Tuning a minibinder against an ASCH domain-containing protein

Our target is an ASCH domain-containing protein from Bacillaceae.

Target sequence: MEQCDTAETLWQVYLQKNPHAKSKGYSAFAFGDGSKAMADELSALVVQGEKTGTSSAFALYGEEPLPKVGDFSVVLDGDGDAVAIIECLAVDLIPYHEVTEAHALSEGEGDRTLDYWKSVHEPFFTSELENVGHVFSTDMIVVFERFNVVHLPQQKKNS

Starting minibinder: RKYSDEDVIYLFIQFKDLGLRFVSDYKIDVMIYYFRNMKELRAVEVMIEETEEFLEEEGDKLSEERREFFEIFLEKLKELYEELKAEQ

Folding the sequences together gives this model.
Amino acid sequence: MEQCDTAETLWQVYLQKNPHAKSKGYSAFAFGDGSKAMADELSALVVQGEKTGTSSAFALYGEEPLPKVGDFSVVLDGDGDAVAIIECLAVDLIPYHEVTEAHALSEGEGDRTLDYWKSVHEPFFTSELENVGHVFSTDMIVVFERFNVVHLPQQKKNS
Amino acid sequence: RKYSDEDVIYLFIQFKDLGLRFVSDYKIDVMIYYFRNMKELRAVEVMIEETEEFLEEEGDKLSEERREFFEIFLEKLKELYEELKAEQ
Repeated sequence: MEQCDTAETLWQVYLQKNPHAKSKGYSAFAFGDGSKAMADELSALVVQGEKTGTSSAFALYGEEPLPKVGDFSVVLDGDGDAVAIIECLAVDLIPYHEVTEAHALSEGEGDRTLDYWKSVHEPFFTSELENVGHVFSTDMIVVFERFNVVHLPQQKKNS
Repeated sequence: RKYSDEDVIYLFIQFKDLGLRFVSDYKIDVMIYYFRNMKELRAVEVMIEETEEFLEEEGDKLSEERREFFEIFLEKLKELYEELKAEQ
């Protein structure tokens, strides 16, 4: 709670105009590998509307719940500042080898091609899977989440 | 509890679709690992119930390979259930 103070502030602004979300709550996170540079890059793509999907390795879930349709998340940039609220629209479990050009396009990275997506995600997943004792395989399960931005911070002239 | 029965049923539907498209011991192992880390006995119970119901209703329509995939999954879920039960 305290380490996401900007997230809570943005969430409360959203709730004022969206009372249906009061009971659901949110989680806060930054996209990427934990680096500031990647969090900044990916969050900017979300804010710009270029990133509407994200992929993660199913093998890393368990204690952390899978996303589900209707979940709200507050996206943080590399400084930990809240830059968007997103709502989960779909969650698909797909084998890595079945990821498509459409999936890659929705993630907004690089030239938006599947080849680029694989060039980034294979090393990323290999590293993550090794940390939990798994070996990368094109049969690994990818959690693909599609989302919409439902709120952006505004530069308001009053407080 | 972080997961409702409906959340687990949704996960079963996703896993069923994966198994119907391509069988692999890896998929079973990863899903069992997920439930082991989740440590919610009710979630495993729901997954067992859904898998049993699927096999009873659709099992005869599956290829031997696909049926075996889900039967192995069910066996491992039941083993996990007893393991988790003993830990409580």

Every structure and outcome here is a computed prediction, untested by experiment.

1. We begin with Asp7→Asn/Leu18→Met in the binder's first helix. Asp7 forms a salt bridge with target Lys68, while Leu18 rests against target Leu93, Ile94, Pro95 and Ile141. The variant ranks lower, so we discard it. Asn7 only grazes Lys68, and Met18 misses Ile94. The lost charge pair may matter, but we cannot separate the mutations.

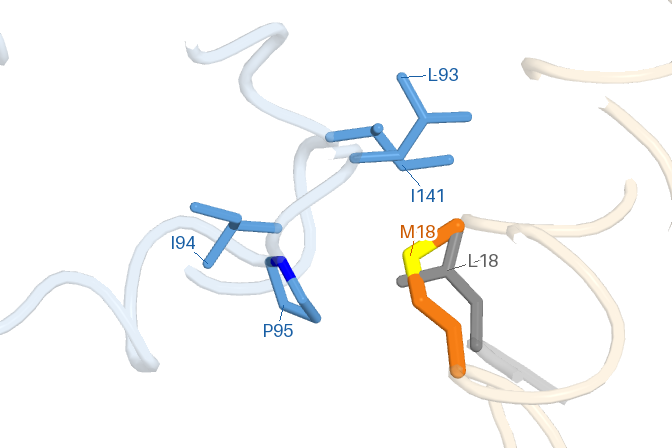
Leu18→Met near Leu93, Ile94, Pro95 and Ile141, with the old side chain gray, the new one orange and target residues blue. Each close-up shows one of several predicted models, with close polar atoms joined by dashes; the text goes by what most predictions agree on, which may be fewer bonds.

2. Val30→Asn changes a residue in the binder's second helix that touches target Phe58 and Ala59. This step is predicted to be neutral, and valine stays. Asn30 keeps only Phe58, suggesting that valine's hydrophobic contact is worth little here.

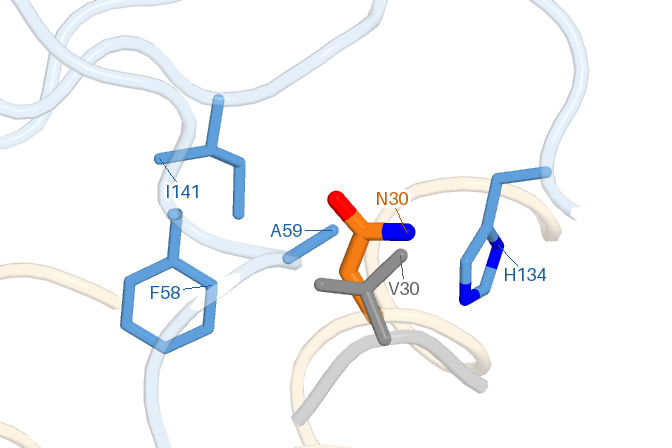
Val30→Asn with target Phe58, Ala59, His134 and Ile141.

3. Val30→Glu replaces the same valine beside target Phe58 and Ala59. Predicted affinity is far higher, and this becomes the parent sequence. Glu30 lies against target Met140 and Ile141 and hydrogen-bonds to the Ile141 backbone. Being longer than asparagine, it probably reaches a backbone group that the shorter side chain cannot.

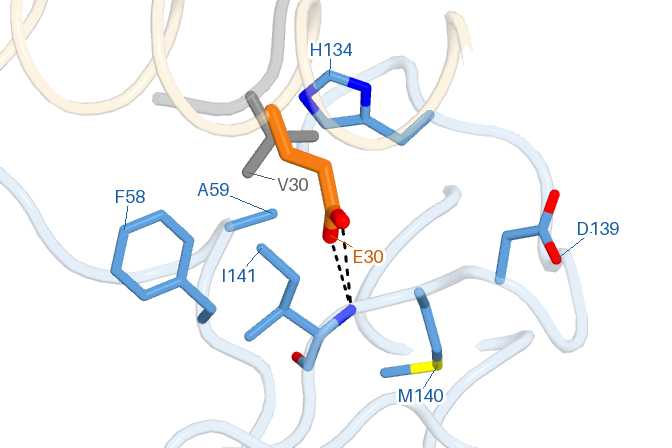
Val30→Glu with target Phe58, Ala59, Met140 and Ile141.

4. Next comes Tyr33→Arg/Met38→Pro in the second helix, where Tyr33 touches target His134 and Met38 touches target Gly62. The pair is far inferior by the score and is dropped. The binder can no longer be placed reliably on the target. Proline may disrupt the helix, though losing the tyrosine could also contribute.

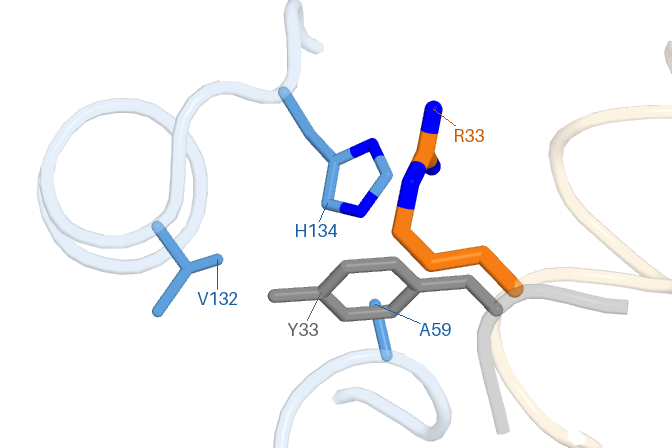
Tyr33→Arg, overlaid on the earlier design's pose, with target Ala59, Val132 and His134.

5. Glu30→Trp exchanges the side chain that meets target Met140 and Ile141. It is computed to be strongly unfavorable, so we keep glutamate. Trp30 lies against target Phe58, Ala59 and His134 instead, and binder Tyr33 loses His134. Bulk apparently cannot replace the backbone hydrogen bond, and may crowd a neighbor.

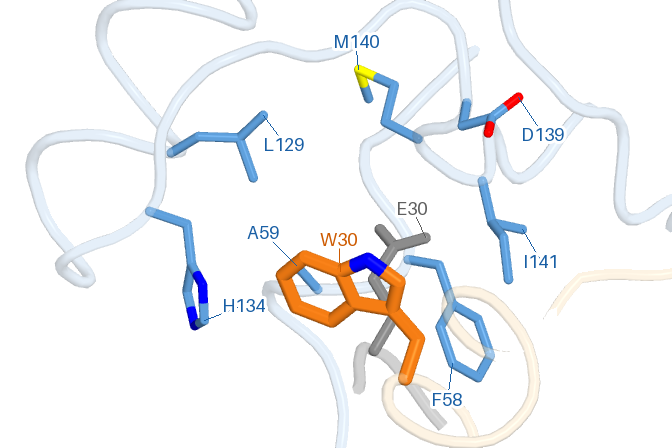
Glu30→Trp with target Phe58, Ala59, His134, Met140 and Ile141.

6. Lys27→Tyr alters a second-helix residue that touches only target Ile141. The variant ranks higher and is our new parent sequence. Tyr27 spans target Pro95, Asp139 and Ile141 and hydrogen-bonds to His97. A ring with a polar tip seems well suited to this partly hydrophobic, partly polar patch.

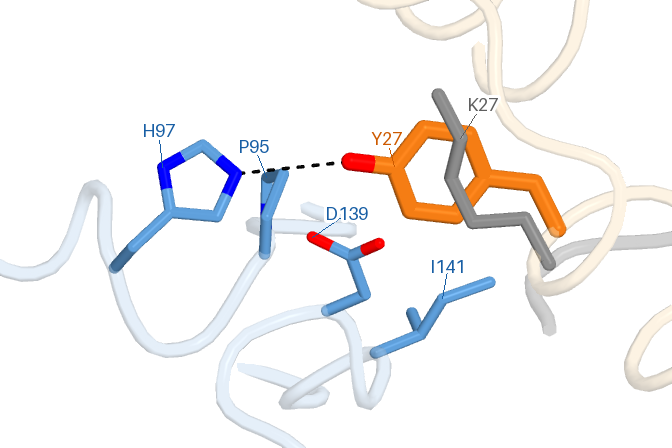
Lys27→Tyr with target Pro95, His97, Asp139 and Ile141.

7. In the binder's N-terminal loop we try Lys2→Arg, where lysine hydrogen-bonds to the backbone of target Glu63. The score is essentially unchanged, and lysine remains. Arg2 finds no lasting partner, so that bond looks dispensable.

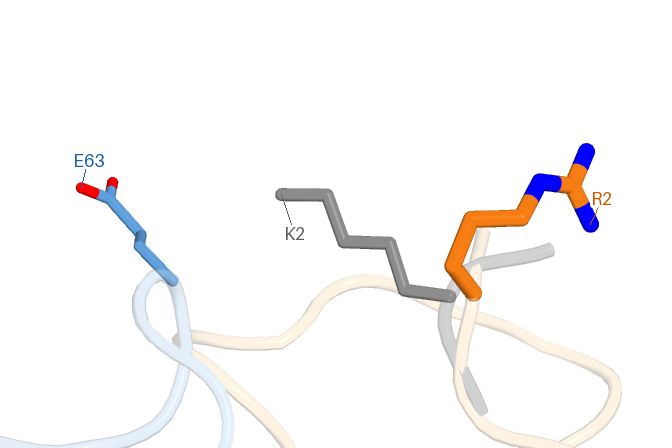
Lys2→Arg beside target Glu63.

8. Now consider Glu30→Val/Glu65→Lys. In the current parent, Glu30 touches target Phe58 and bonds to the Ile141 backbone, while binder Glu65, in the fourth helix, has no persistent target contact. Predicted affinity is lower, and neither mutation is kept. Val30 retains only Phe58, and Lys65 remains unengaged. The missing backbone bond is the likelier cause, though this step alone cannot establish that.

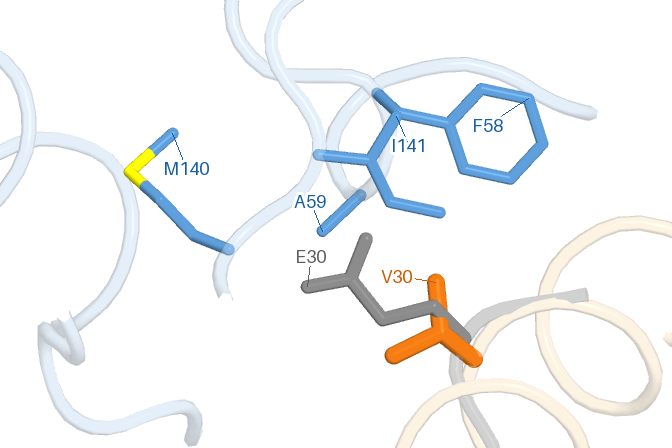
Glu30→Val with target Phe58, Ala59, Met140 and Ile141.

9. Tyr3→Leu replaces an N-terminal loop residue that leans on target Pro65. The two sequences rank about equally, so the parent stands. Leu3 makes no consistent contact, again suggesting that this loop contributes little.

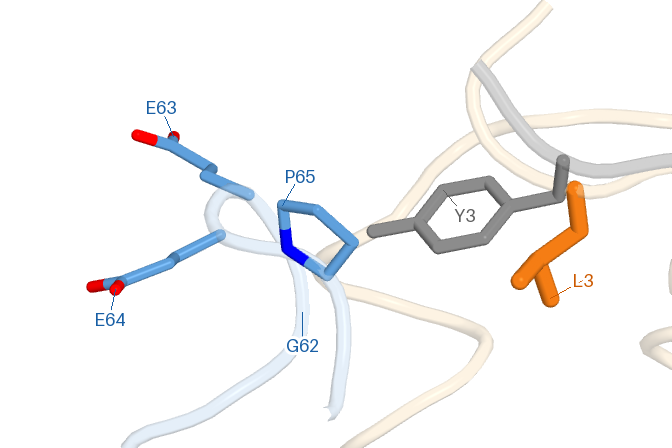
Tyr3→Leu near target Gly62, Glu63, Glu64 and Pro65.

10. Here is Glu30→Val by itself, at the residue contacting target Phe58 and Ile141. It is predicted to be deleterious and is set aside. Val30 again touches only Phe58, and binder Ser24 and Tyr26 lose hydrogen bonds to target Asp139 and Val135, respectively. Valine therefore suffices for a decline like that in step 8, perhaps because glutamate also steadies neighboring contacts.

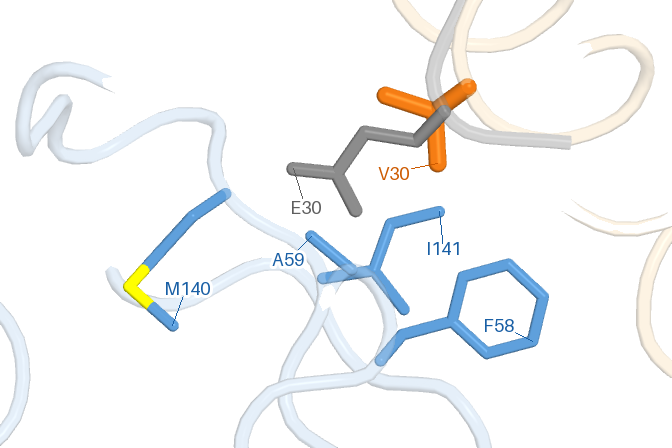
Glu30→Val alone, with target Phe58, Ala59, Met140 and Ile141.

11. Glu30→Phe/Tyr34→Leu changes successive turns of the second helix. Glu30 bonds to target Ile141, and Tyr34 nestles among target Phe58, Tyr61, Gly62 and Leu66. This variant ranks far lower and is rejected. Phe30 lies toward target Leu129 and His134, without the backbone bond, while Leu34 loses Gly62 and Leu66. Either loss could be responsible.

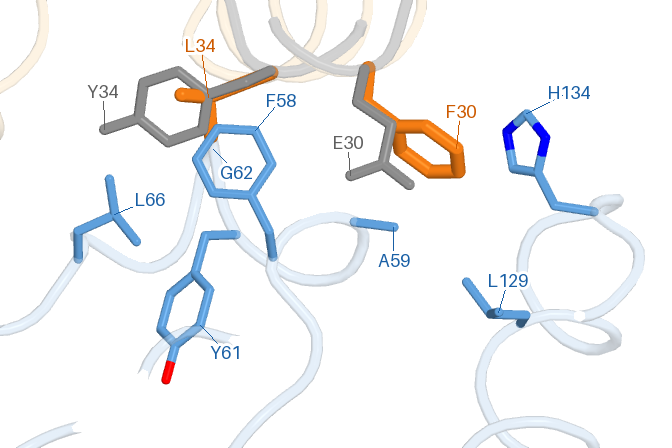
Glu30→Phe/Tyr34→Leu with target Phe58, Tyr61, Gly62, Leu66, Leu129 and His134.

12. We turn to Leu11→Gln/Glu30→Gln. First-helix Leu11 just brushes target Phe58, Leu66 and Leu93, while Glu30 holds the Ile141 backbone. The pair is computed to be neutral, leaving the parent in place. Gln11 touches Leu66, and Gln30 bonds to the backbones of target Asp139 and Ile141. Unless the mutations offset each other, reach and hydrogen bonding seem more important than charge at position 30.

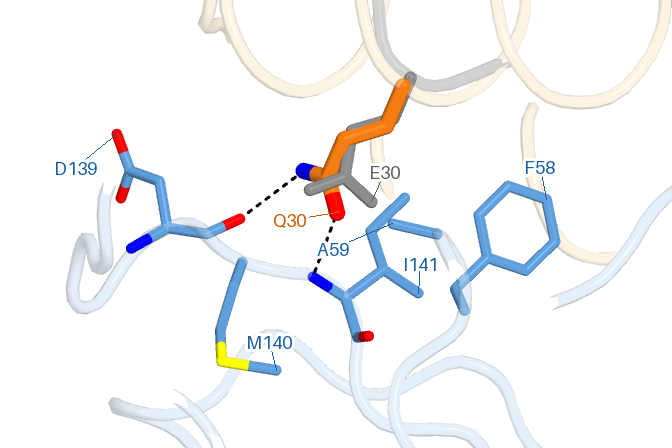
Glu30→Gln with target Phe58, Asp139, Met140 and Ile141.

13. Tyr34→Arg substitutes the ring that sits among target Phe58, Tyr61, Gly62 and Leu66. Predicted affinity is much lower, so tyrosine stays. Arg34 gains a hydrogen bond to the target's Glu64 backbone but gives up Tyr61 and Gly62. A flexible, charged chain probably fills this largely hydrophobic site less well than a flat ring.

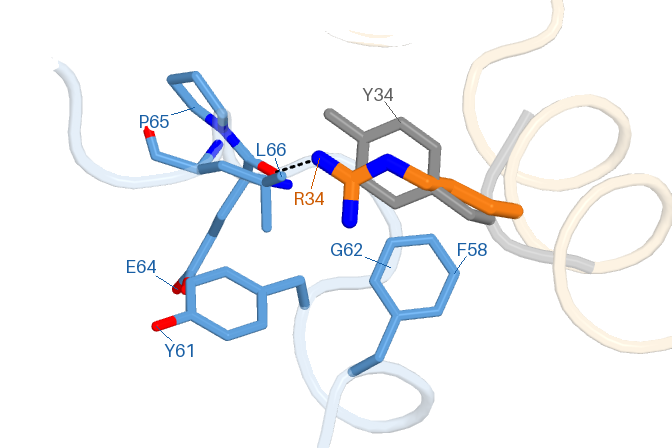
Tyr34→Arg with target Phe58, Tyr61, Gly62, Glu64 and Leu66.

14. In Leu18→Ile/Tyr34→Phe, we change the leucine now touching target Pro95 and Ile141, along with that same tyrosine beside target Phe58. The pair is superior by the score and is carried forward. Ile18 trades Ile141 for target Leu93, and Phe34 preserves all the tyrosine's contacts. The hydroxyl thus seems unnecessary, but we cannot assign the gain to either mutation.

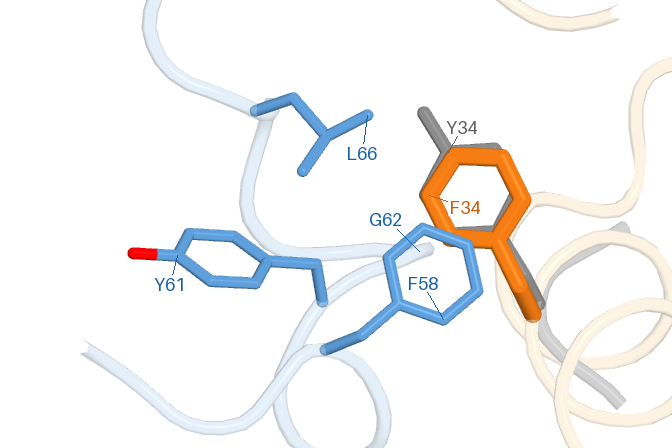
Tyr34→Phe with target Phe58, Tyr61, Gly62 and Leu66.

15. Arg1→Ser/Met38→Asn pairs the binder's first residue, which has no stable target partner, with the second-helix methionine touching target Gly62. The ranking hardly moves, and we retain the parent. Ser1 is equally unengaged and Asn38 still meets Gly62, so this contact apparently does not require a hydrophobic side chain.

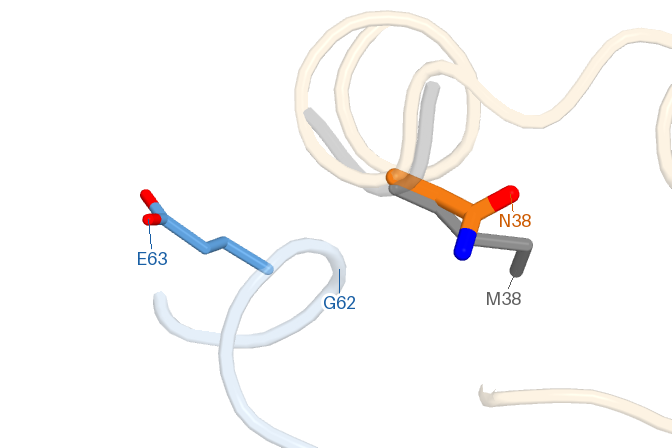
Met38→Asn beside target Gly62 and Glu63.

16. Lys2→Asp reverses the charge of the loop residue that touches target Glu63 and bonds to its backbone. This is predicted to be neutral and is not adopted. Asp2 instead hydrogen-bonds through its own backbone to target Lys68. The loop seems adaptable enough to accept either charge.

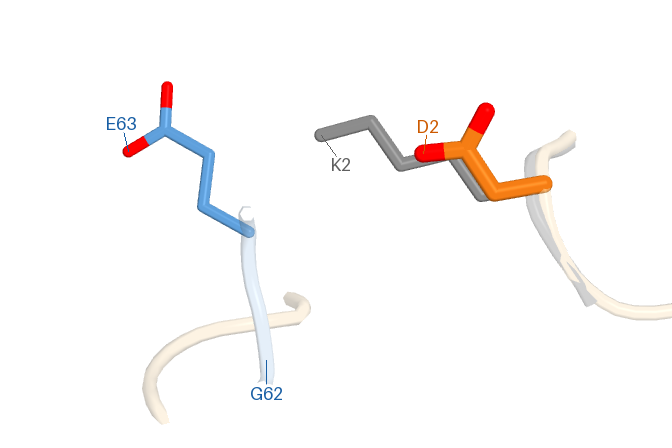
Lys2→Asp near target Gly62 and Glu63.

17. Now take Phe22→His/Tyr26→Leu. Phe22, in the loop between the first two helices, touches target His97. Second-helix Tyr26 covers target Ser137, Asp139 and Met140 and bonds to the Val135 backbone. The pair is computed to be favorable and becomes the parent sequence. His22 only skims His97 and Asp139, Leu26 keeps just Asp139, and binder Glu30 picks up contact with target Phe58. With both mutated sites touching less, the contacts do not readily explain the gain.

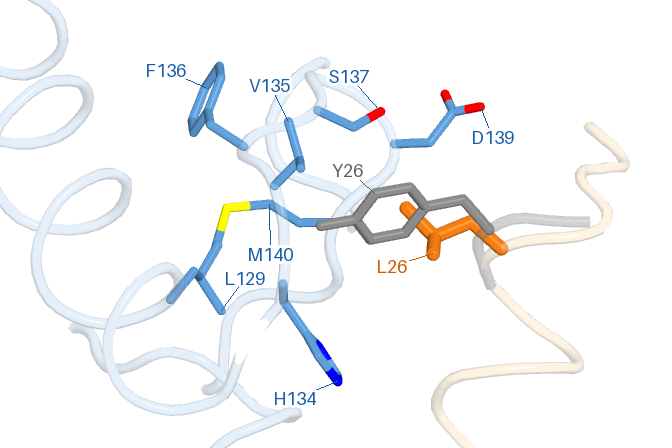
Tyr26→Leu with target Val135, Ser137, Asp139 and Met140.

18. Leu11→Met changes the first-helix residue now resting on target Leu66. Predicted affinity is about the same, and leucine stays. Met11 also reaches target Phe58, but the extra contact brings no evident benefit, suggesting a tolerant position.

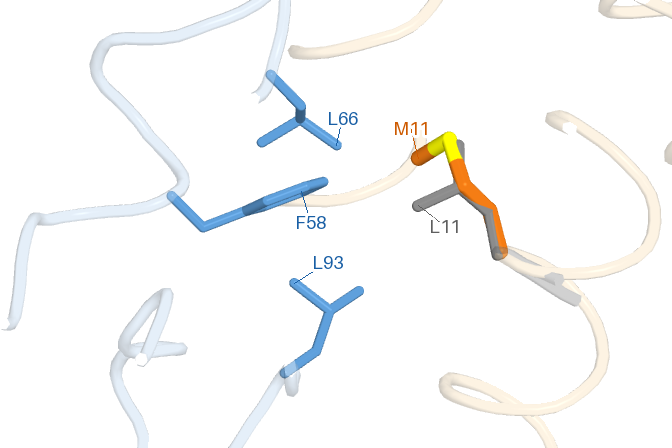
Leu11→Met with target Phe58, Leu66 and Leu93.

The best design is the parent sequence from step 17, carrying Leu18→Ile/Phe22→His/Tyr26→Leu/Lys27→Tyr/Val30→Glu/Tyr34→Phe. It ranks far above the starting design, and its interface is predicted with confidence.

Final sequence: RKYSDEDVIYLFIQFKDIGLRHVSDLYIDEMIYFFRNMKELRAVEVMIEETEEFLEEEGDKLSEERREFFEIFLEKLKELYEELKAEQ

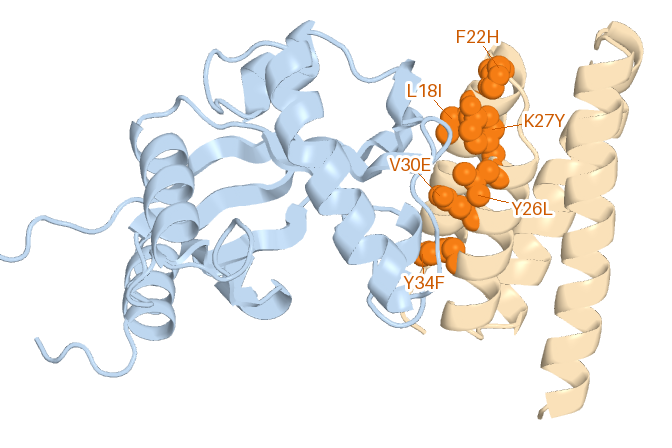
The whole final complex, with the target pale blue, the binder pale orange and side chains that differ from the start as orange spheres.

So what does this target want? The predictions point most clearly to the binder's second helix. At position 30 they favor a long polar side chain that hydrogen-bonds to the backbone of target Ile141: glutamate, or possibly glutamine. At 27 they favor tyrosine, covering target Pro95 and Ile141 while bonding to His97. At 34 they favor an aromatic ring among target Phe58, Tyr61, Gly62 and Leu66.

The first helix adds modelled contacts that are less well tested: Asp7 pairs with target Lys68, Arg21 pairs with target Glu98, Tyr10 and Gln14 bond to the target's strand at Val91 and Leu93, and Ile18 supplies hydrophobic contact with Leu93 and Pro95. Ile18 and Phe34 are supported only as a pair, as are His22 and Leu26. The binder's N-terminal loop and position 11 appear forgiving.

The predictions argue against short or aromatic side chains at 30 and arginine at 34 and, more tentatively, against neutralizing Asp7 or putting proline in the second helix. They favor matching each side chain's reach and chemistry to its site over simply adding contacts.